# Mutating a minibinder against NapF

An aspartate stands beside a leucine on a helix of the target, the ferredoxin-type protein NapF from Pseudomonadota, near loops containing prolines and cysteines. All structures and binding effects here are computed estimates, not measurements.

Target: MTDPNNRRNFLRGRFSARRGPQRPPWALAEDAFLSACTRCGDCVRACPTQIVVDRDAGYPTIDFGAGECTFCGDCAGACATGALRRAAGQPPWTIVASVGEDCLARQHVECRVCGDLCDARAIRFLPQLGGIAQPQIDAAACTGCGACVAPCPTRALGVA

Starting binder: AKKIIKKIYKKFIKEIEKLFKKAKKILKKRKNKKLYRKLIKIFKNYLRILYYVSKNNKKNIKKLLKLVYKSFKKIIKRFIRKVKA

Predicted structure:
Amino acid sequence: MTDPNNRRNFLRGRFSARRGPQRPPWALAEDAFLSACTRCGDCVRACPTQIVVDRDAGYPTIDFGAGECTFCGDCAGACATGALRRAAGQPPWTIVASVGEDCLARQHVECRVCGDLCDARAIRFLPQLGGIAQPQIDAAACTGCGACVAPCPTRALGVA
Amino acid sequence: AKKIIKKIYKKFIKEIEKLFKKAKKILKKRKNKKLYRKLIKIFKNYLRILYYVSKNNKKNIKKLLKLVYKSFKKIIKRFIRKVKA
């Protein structure tokens, strides 16, 4: 394992190497998912917010630029092979939102758009002396729904 | 430069107001009070964002104003989709 002082660099490198497409909620682990998925497109057609897309060689991915996940389960319900499998007590995924450098608040322009859209109340704006309140993500509260992604004016919000 | 930015700012204010009025009408027709209040809050936030961007000394203010407009348009589409379901 890695030196704790290098954890950020390790995670950044791993994020870059592992930042493949996000599978729909309740997807099997990637290798098992690829083995089970027949690329039928049923999950794409089932998604009520139209964020499940077939942009990875026919395999489904999530396009948070198009909208949010409501955790309805329709994609898993439509999946005949169990590549998407909603088991009791299983969380849909472990992804969380993060705020990048292009955030308007970090550029000293007041903006609270992501917080206003977060139904989980996972995004708080911390007052700063002499500055613009900055967004802070509560990873424990964040569901990874992606509601903050598409509306962000500078596309500074991501979910991974 | 300032005169041009102010003209562009006023243009996007009008476009955002047009989108807001359309969404407001649809939400009022569907009697969704929670989404309606949320839409009003977000609309006011976007008016504020457009104002602060228009007054910012950063480069590419015109591009930023357009990006803010496009992001509001995406929010409106999302709200309309929610009430049609």

The binder faces this site with its second helix, around K38 to I49, and its third, around K58 to K82. Each trial mutates the incumbent, the best design so far, and is compared with it.

## Trial 1: L64M/S71Y

Problem: What's the likely effect of L64M/S71Y?

Solution: A predicted loss in binding. On the third helix, L64 grazes target L104 and T154, while S71 packs against target P153 and hydrogen-bonds to the P151 backbone. The variant cannot be placed reliably. Tyrosine may crowd the proline loop, but neither mutation is isolated.

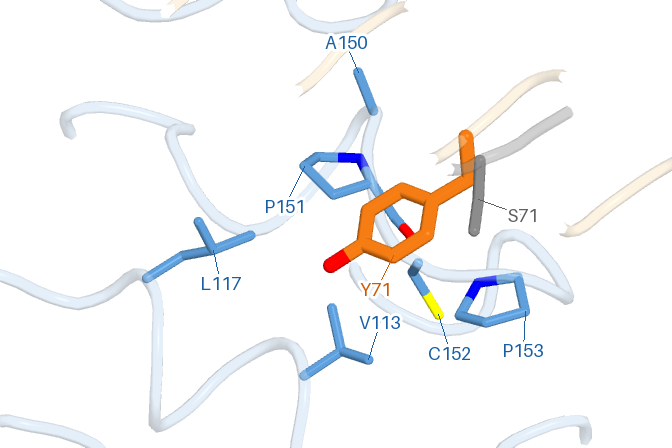
S71Y (old side chain gray, new orange) overlaid on the earlier pose, with target V113, L117 and A150 to P153 in blue. The close-ups each come from a single predicted structure, whose polar contacts are dashed; a bond that most other predictions lack is treated as absent in the text.

## Trial 2: K41E/L64A

Problem: Does K41E/L64A tend to improve or spoil binding?

Solution: It is predicted to spoil it badly. K41, on the second helix, packs against target D116 and forms a salt bridge with it. Glutamate would presumably repel that aspartate, though L64 is also shortened and the variant's pose is uncertain.

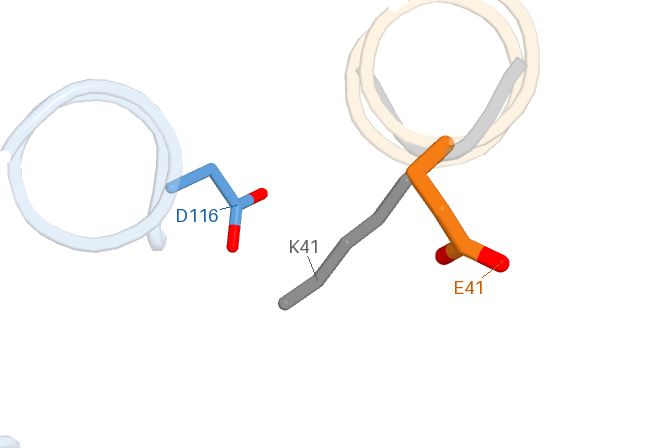
K41E overlaid on the earlier pose, with target D116.

## Trial 3: L64A

Problem: Should L64A alone go into affinity maturation?

Solution: No; it is predicted to undermine binding, and no dependable pose emerges. Leucine's slight contact with target L104 and T154 hardly explains this. The milder loss than in trial 2 suggests that K41E does harm of its own.

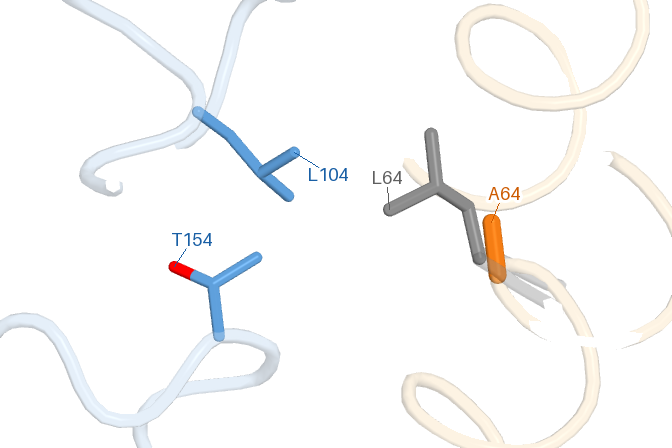
L64A overlaid on the earlier pose, with target L104 and T154.

## Trial 4: K74R

Problem: Will the target be bound less tightly after K74R?

Solution: No, more tightly, by prediction. On the third helix, lysine packs against target A150; arginine hydrogen-bonds to its backbone, perhaps helped by its broader polar head. Both lie near the like charge of target R155. Binder N45, Y46 and V53 also gain packing on target R112, P153 and V109, respectively. The K74R design becomes the incumbent.

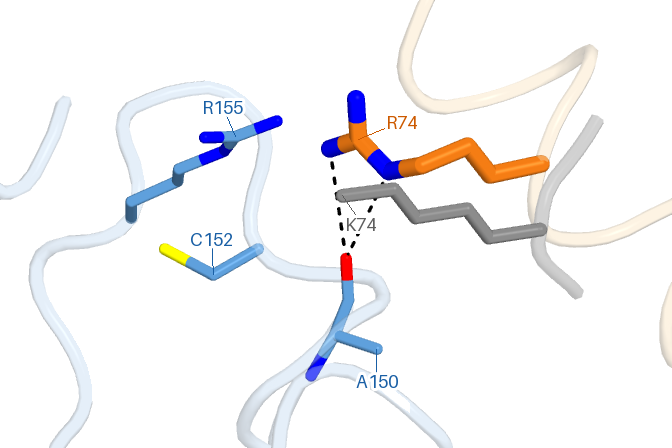
K74R with target A150, C152 and R155.

## Trial 5: K38E/Y52F

Problem: Does binding survive K38E/Y52F intact?

Solution: No, it is expected to weaken. On the second helix, E38 loses the lysine's salt bridge to target D119. F52 only brushes target V109, whereas tyrosine packs against target E110. Charge reversal is a plausible cause, but the missing hydroxyl could also matter.

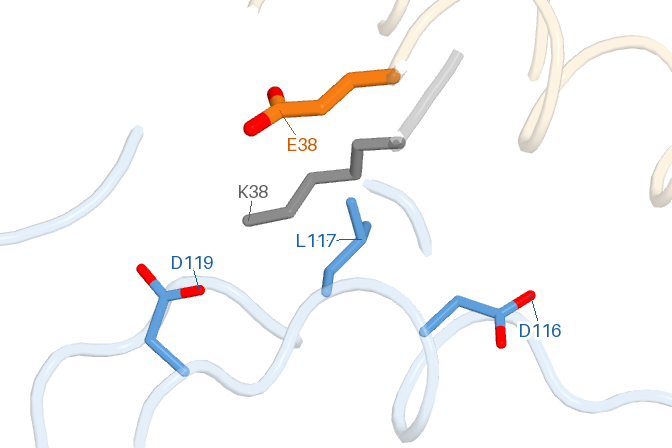
K38E with target D116, L117 and D119.

## Trial 6: V68T

Problem: What's the likely effect of V68T?

Solution: A predicted drop in binding. V68, on the third helix, lightly touches target L104 and P153; threonine reaches only the proline. A hydroxyl may suit this nonpolar spot poorly, although such faint contacts explain little.

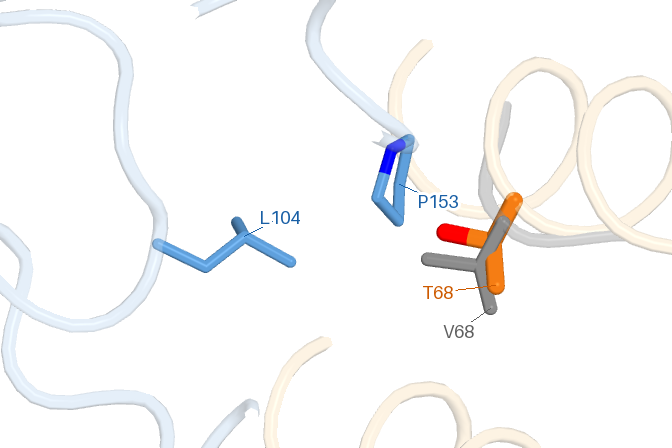
V68T with target L104 and P153.

## Trial 7: I42T

Problem: Does I42T tend to help or hurt binding?

Solution: It is predicted to hurt. I42 packs from the second helix against target D116 and L117. Threonine makes no lasting contact, probably being too short and polar to cover the leucine.

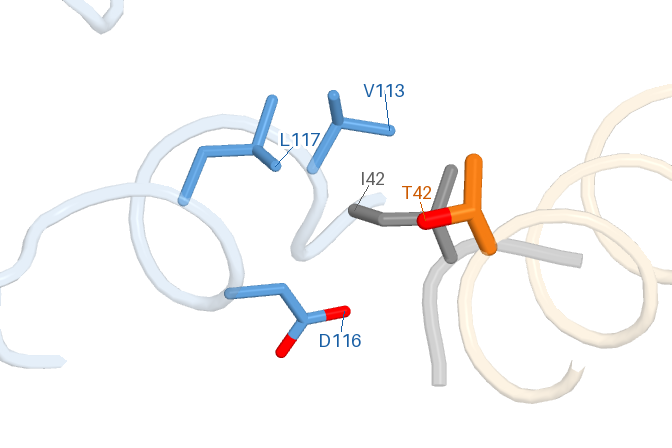
I42T with target V113, D116 and L117.

## Trial 8: Y46M

Problem: Should Y46M go into affinity maturation?

Solution: Optional; predicted binding is about the same. Methionine keeps this second-helix position against target V113 but loses tyrosine's packing on P153 and hydrogen bond to the P151 backbone. Binder I75 gains packing on target L117, which may compensate. The incumbent keeps Y46.

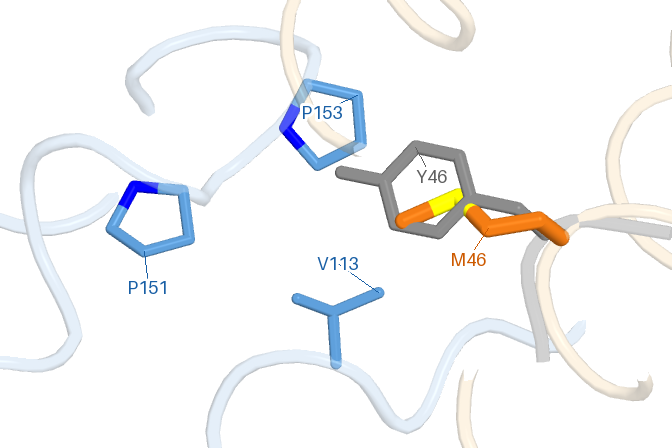
Y46M with target V113, P151 and P153.

## Trial 9: N45T

Problem: Will the target be bound less tightly after N45T?

Solution: No, more tightly in the model. On the second helix, N45 hydrogen-bonds to target D116 and the R112 backbone. Threonine gives up those bonds, keeps packing on V113 and adds C111, so a compact, partly nonpolar side chain may fit better. The pose shifts: binder K38 moves from target D119 to D116, and binder R48 bonds to the target's E110 backbone. N45T joins K74R in the incumbent.

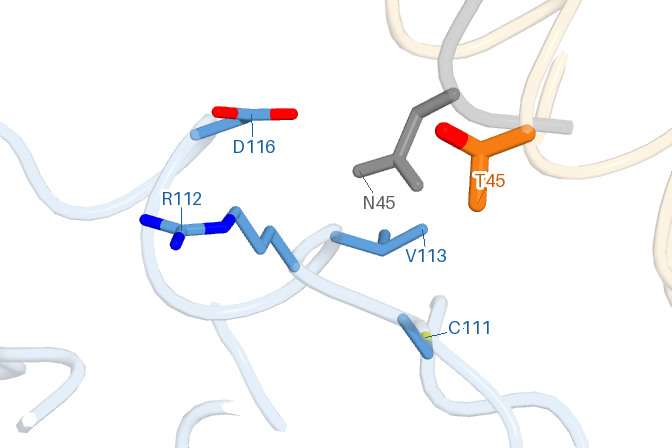
N45T with target C111, R112, V113 and D116.

## Trial 10: I75T

Problem: Does binding survive I75T intact?

Solution: Yes, essentially intact by prediction. I75, on the third helix, packs against target L117 and P151, which threonine merely skims. In the shifted pose, binder K41 loses its salt bridge to target D116, but binder T45 bonds there and K38 regains target D119, possibly balancing the losses. I75 stays.

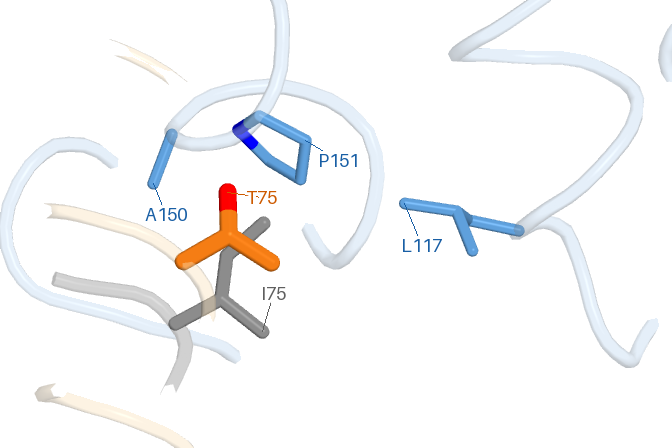
I75T with target L117, A150 and P151, the old binder overlaid on the new pose.

## Trial 11: I42S

Problem: What's the likely effect of I42S?

Solution: A large loss in computed binding. I42 now packs against target V113, D116 and L117; serine scarcely reaches L117, and the pose moves. Together with I42T, this suggests that the position needs hydrophobic bulk.

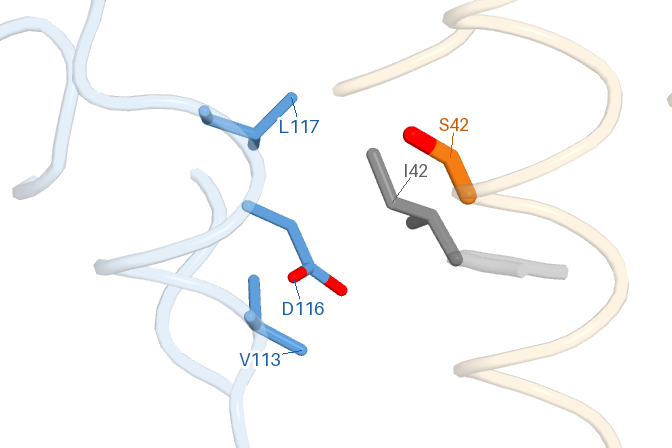
I42S with target V113, D116 and L117.

## Trial 12: Y52N

Problem: Does Y52N tend to improve or spoil binding?

Solution: It is expected to spoil it. Asparagine trades the ring's packing on target V109 for a hydrogen bond to the E110 backbone. As the pose shifts, binder L67 leaves target P153 and binder R81 loses its salt bridge to target E68. The new bond apparently cannot repay these losses.

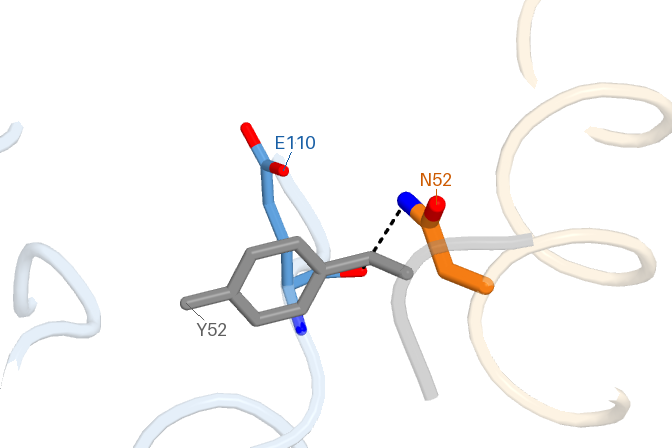
Y52N with target E110, the old binder overlaid on the new pose.

## Trial 13: K38Y

Problem: Should K38Y go into affinity maturation?

Solution: No; predicted binding falls sharply. K38 packs against target D116 and hydrogen-bonds to its backbone, while the tyrosine variant has no trustworthy pose. As K38E/Y52F also hints, this acidic stretch seems to prefer a flexible, positive side chain.

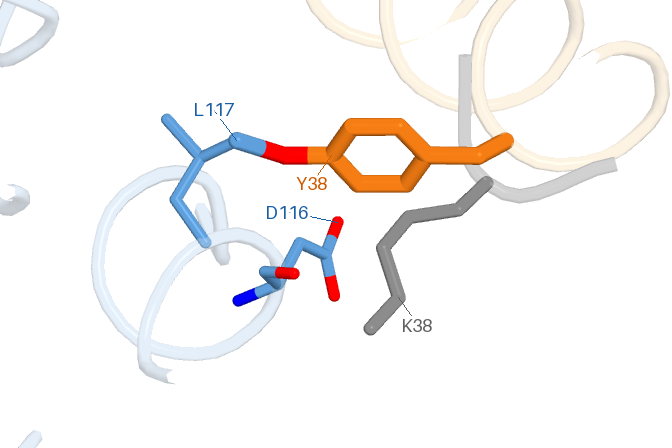
K38Y with target D116 and L117.

## Trial 14: L67A

Problem: Will the target be bound less tightly after L67A?

Solution: Yes, much less tightly, by prediction. L67, on the third helix, packs against target P153 and R155. Alanine only grazes the proline, and binder L64 loses its packing there too. Leucine's reach probably holds this helix against the loop.

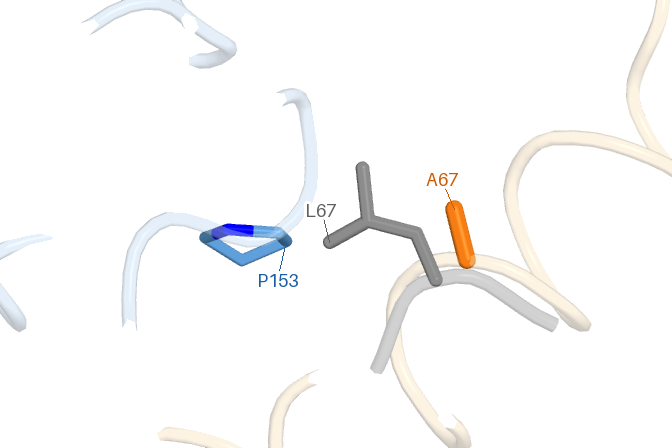
L67A with target P153, the old binder overlaid on the new pose.

## Trial 15: K41F

Problem: Does binding survive K41F intact?

Solution: No, it is predicted to weaken greatly, and the binder's placement becomes uncertain. Phenylalanine cannot replace lysine's salt bridge to target D116. Like the K41E result, this points to a need for positive charge.

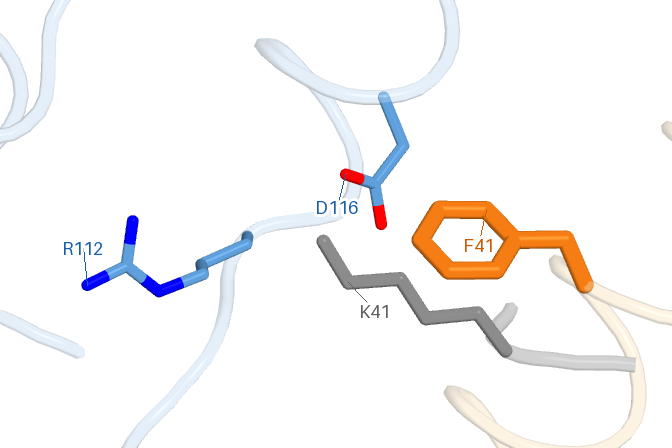
K41F with target R112 and D116.

## Trial 16: F79V

Problem: What's the likely effect of F79V?

Solution: A steep fall in predicted binding. F79 reaches from the third helix to target L117; the shorter valine has no stable contact. The pose shifts, and binder K38 and I42 stop packing against target D116. The ring may both cover the leucine and brace the neighboring helix.

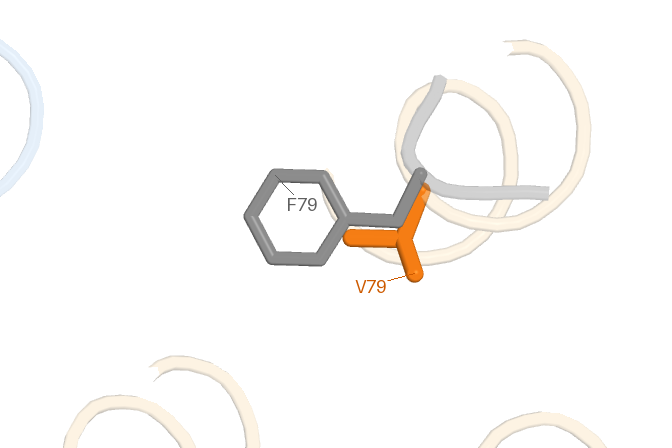
F79V with the old binder overlaid on the new pose and no target residue near enough to draw.

## Trial 17: T45M

Problem: Does T45M tend to help or hurt binding?

Solution: It is predicted to hurt considerably. Methionine keeps target V113 and exchanges C111 for D116 and L117. In the altered pose, binder K38 and I42 lose their packing on D116, and binder R48 loses its bond to target E110. The longer side chain seems to displace its neighbors.

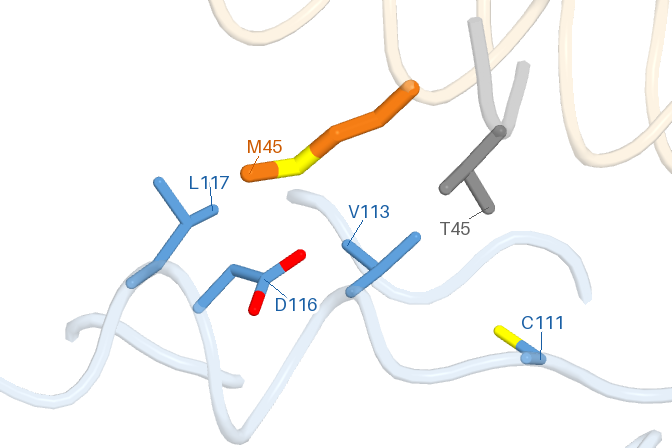
T45M with target C111, V113, D116 and L117.

## Trial 18: N60K/R78I

Problem: Should N60K/R78I go into affinity maturation?

Solution: Yes; it is predicted to boost binding. Both positions lie on the third helix. N60 has no persistent target contact, whereas the longer lysine hydrogen-bonds to target Q107. R78 forms salt bridges with target E68 and D119; isoleucine instead packs against A66 and G67, whose small size may welcome it. The pose shifts, and binder K34 and K38 pair with D119. Neither mutation can be credited alone, and both enter the incumbent.

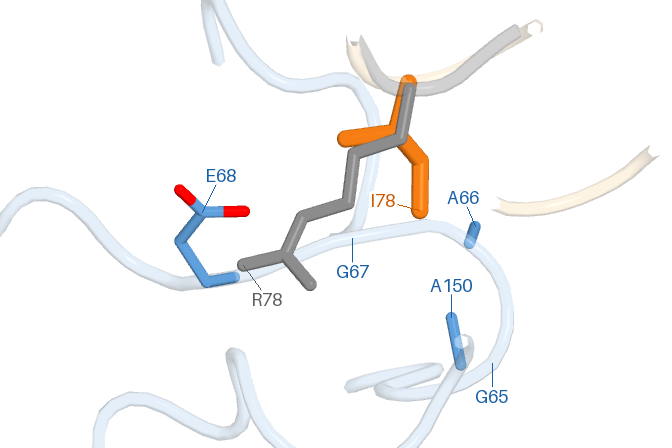
R78I with target G65, A66, G67, E68 and A150, the old binder overlaid on the new pose.

## The final design

The best design carries N45T/N60K/K74R/R78I. It is predicted to bind far better than the start, with a confidently modelled interface.

Final binder: AKKIIKKIYKKFIKEIEKLFKKAKKILKKRKNKKLYRKLIKIFKTYLRILYYVSKNNKKKIKKLLKLVYKSFKRIIKIFIRKVKA

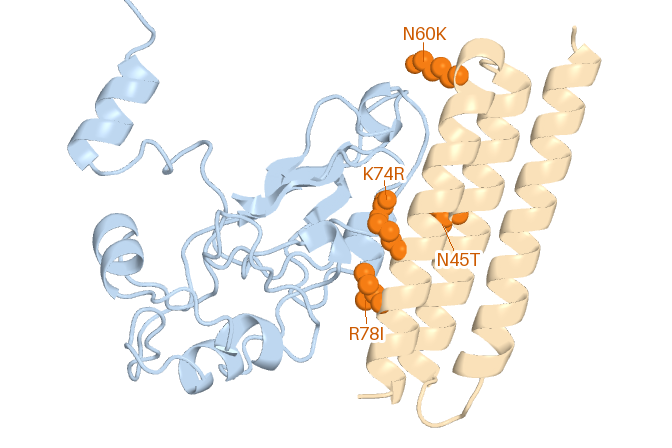
The whole final complex, target pale blue and binder pale orange, with side chains changed from the start as orange spheres.

## What NapF wants from a binder

The predictions favor lysines at binder positions 38 and 41, facing target D119 and D116, and substantial hydrophobic side chains nearby: I42 and F79 toward target L117, and L67 toward P153. Position 45, against target V113, does best with compact threonine.

They also favor arginine at binder position 74 for bonding to the target's A150 backbone, and K60 with I78 as a pair. Binder Y52, L64 and V68 are worth keeping, while Y46M and I75T appear tolerated.

The modelled results argue against acidic or aromatic replacements at 38 and 41, small polar residues at 42, a long side chain at 45, and shrinking 67 or 79.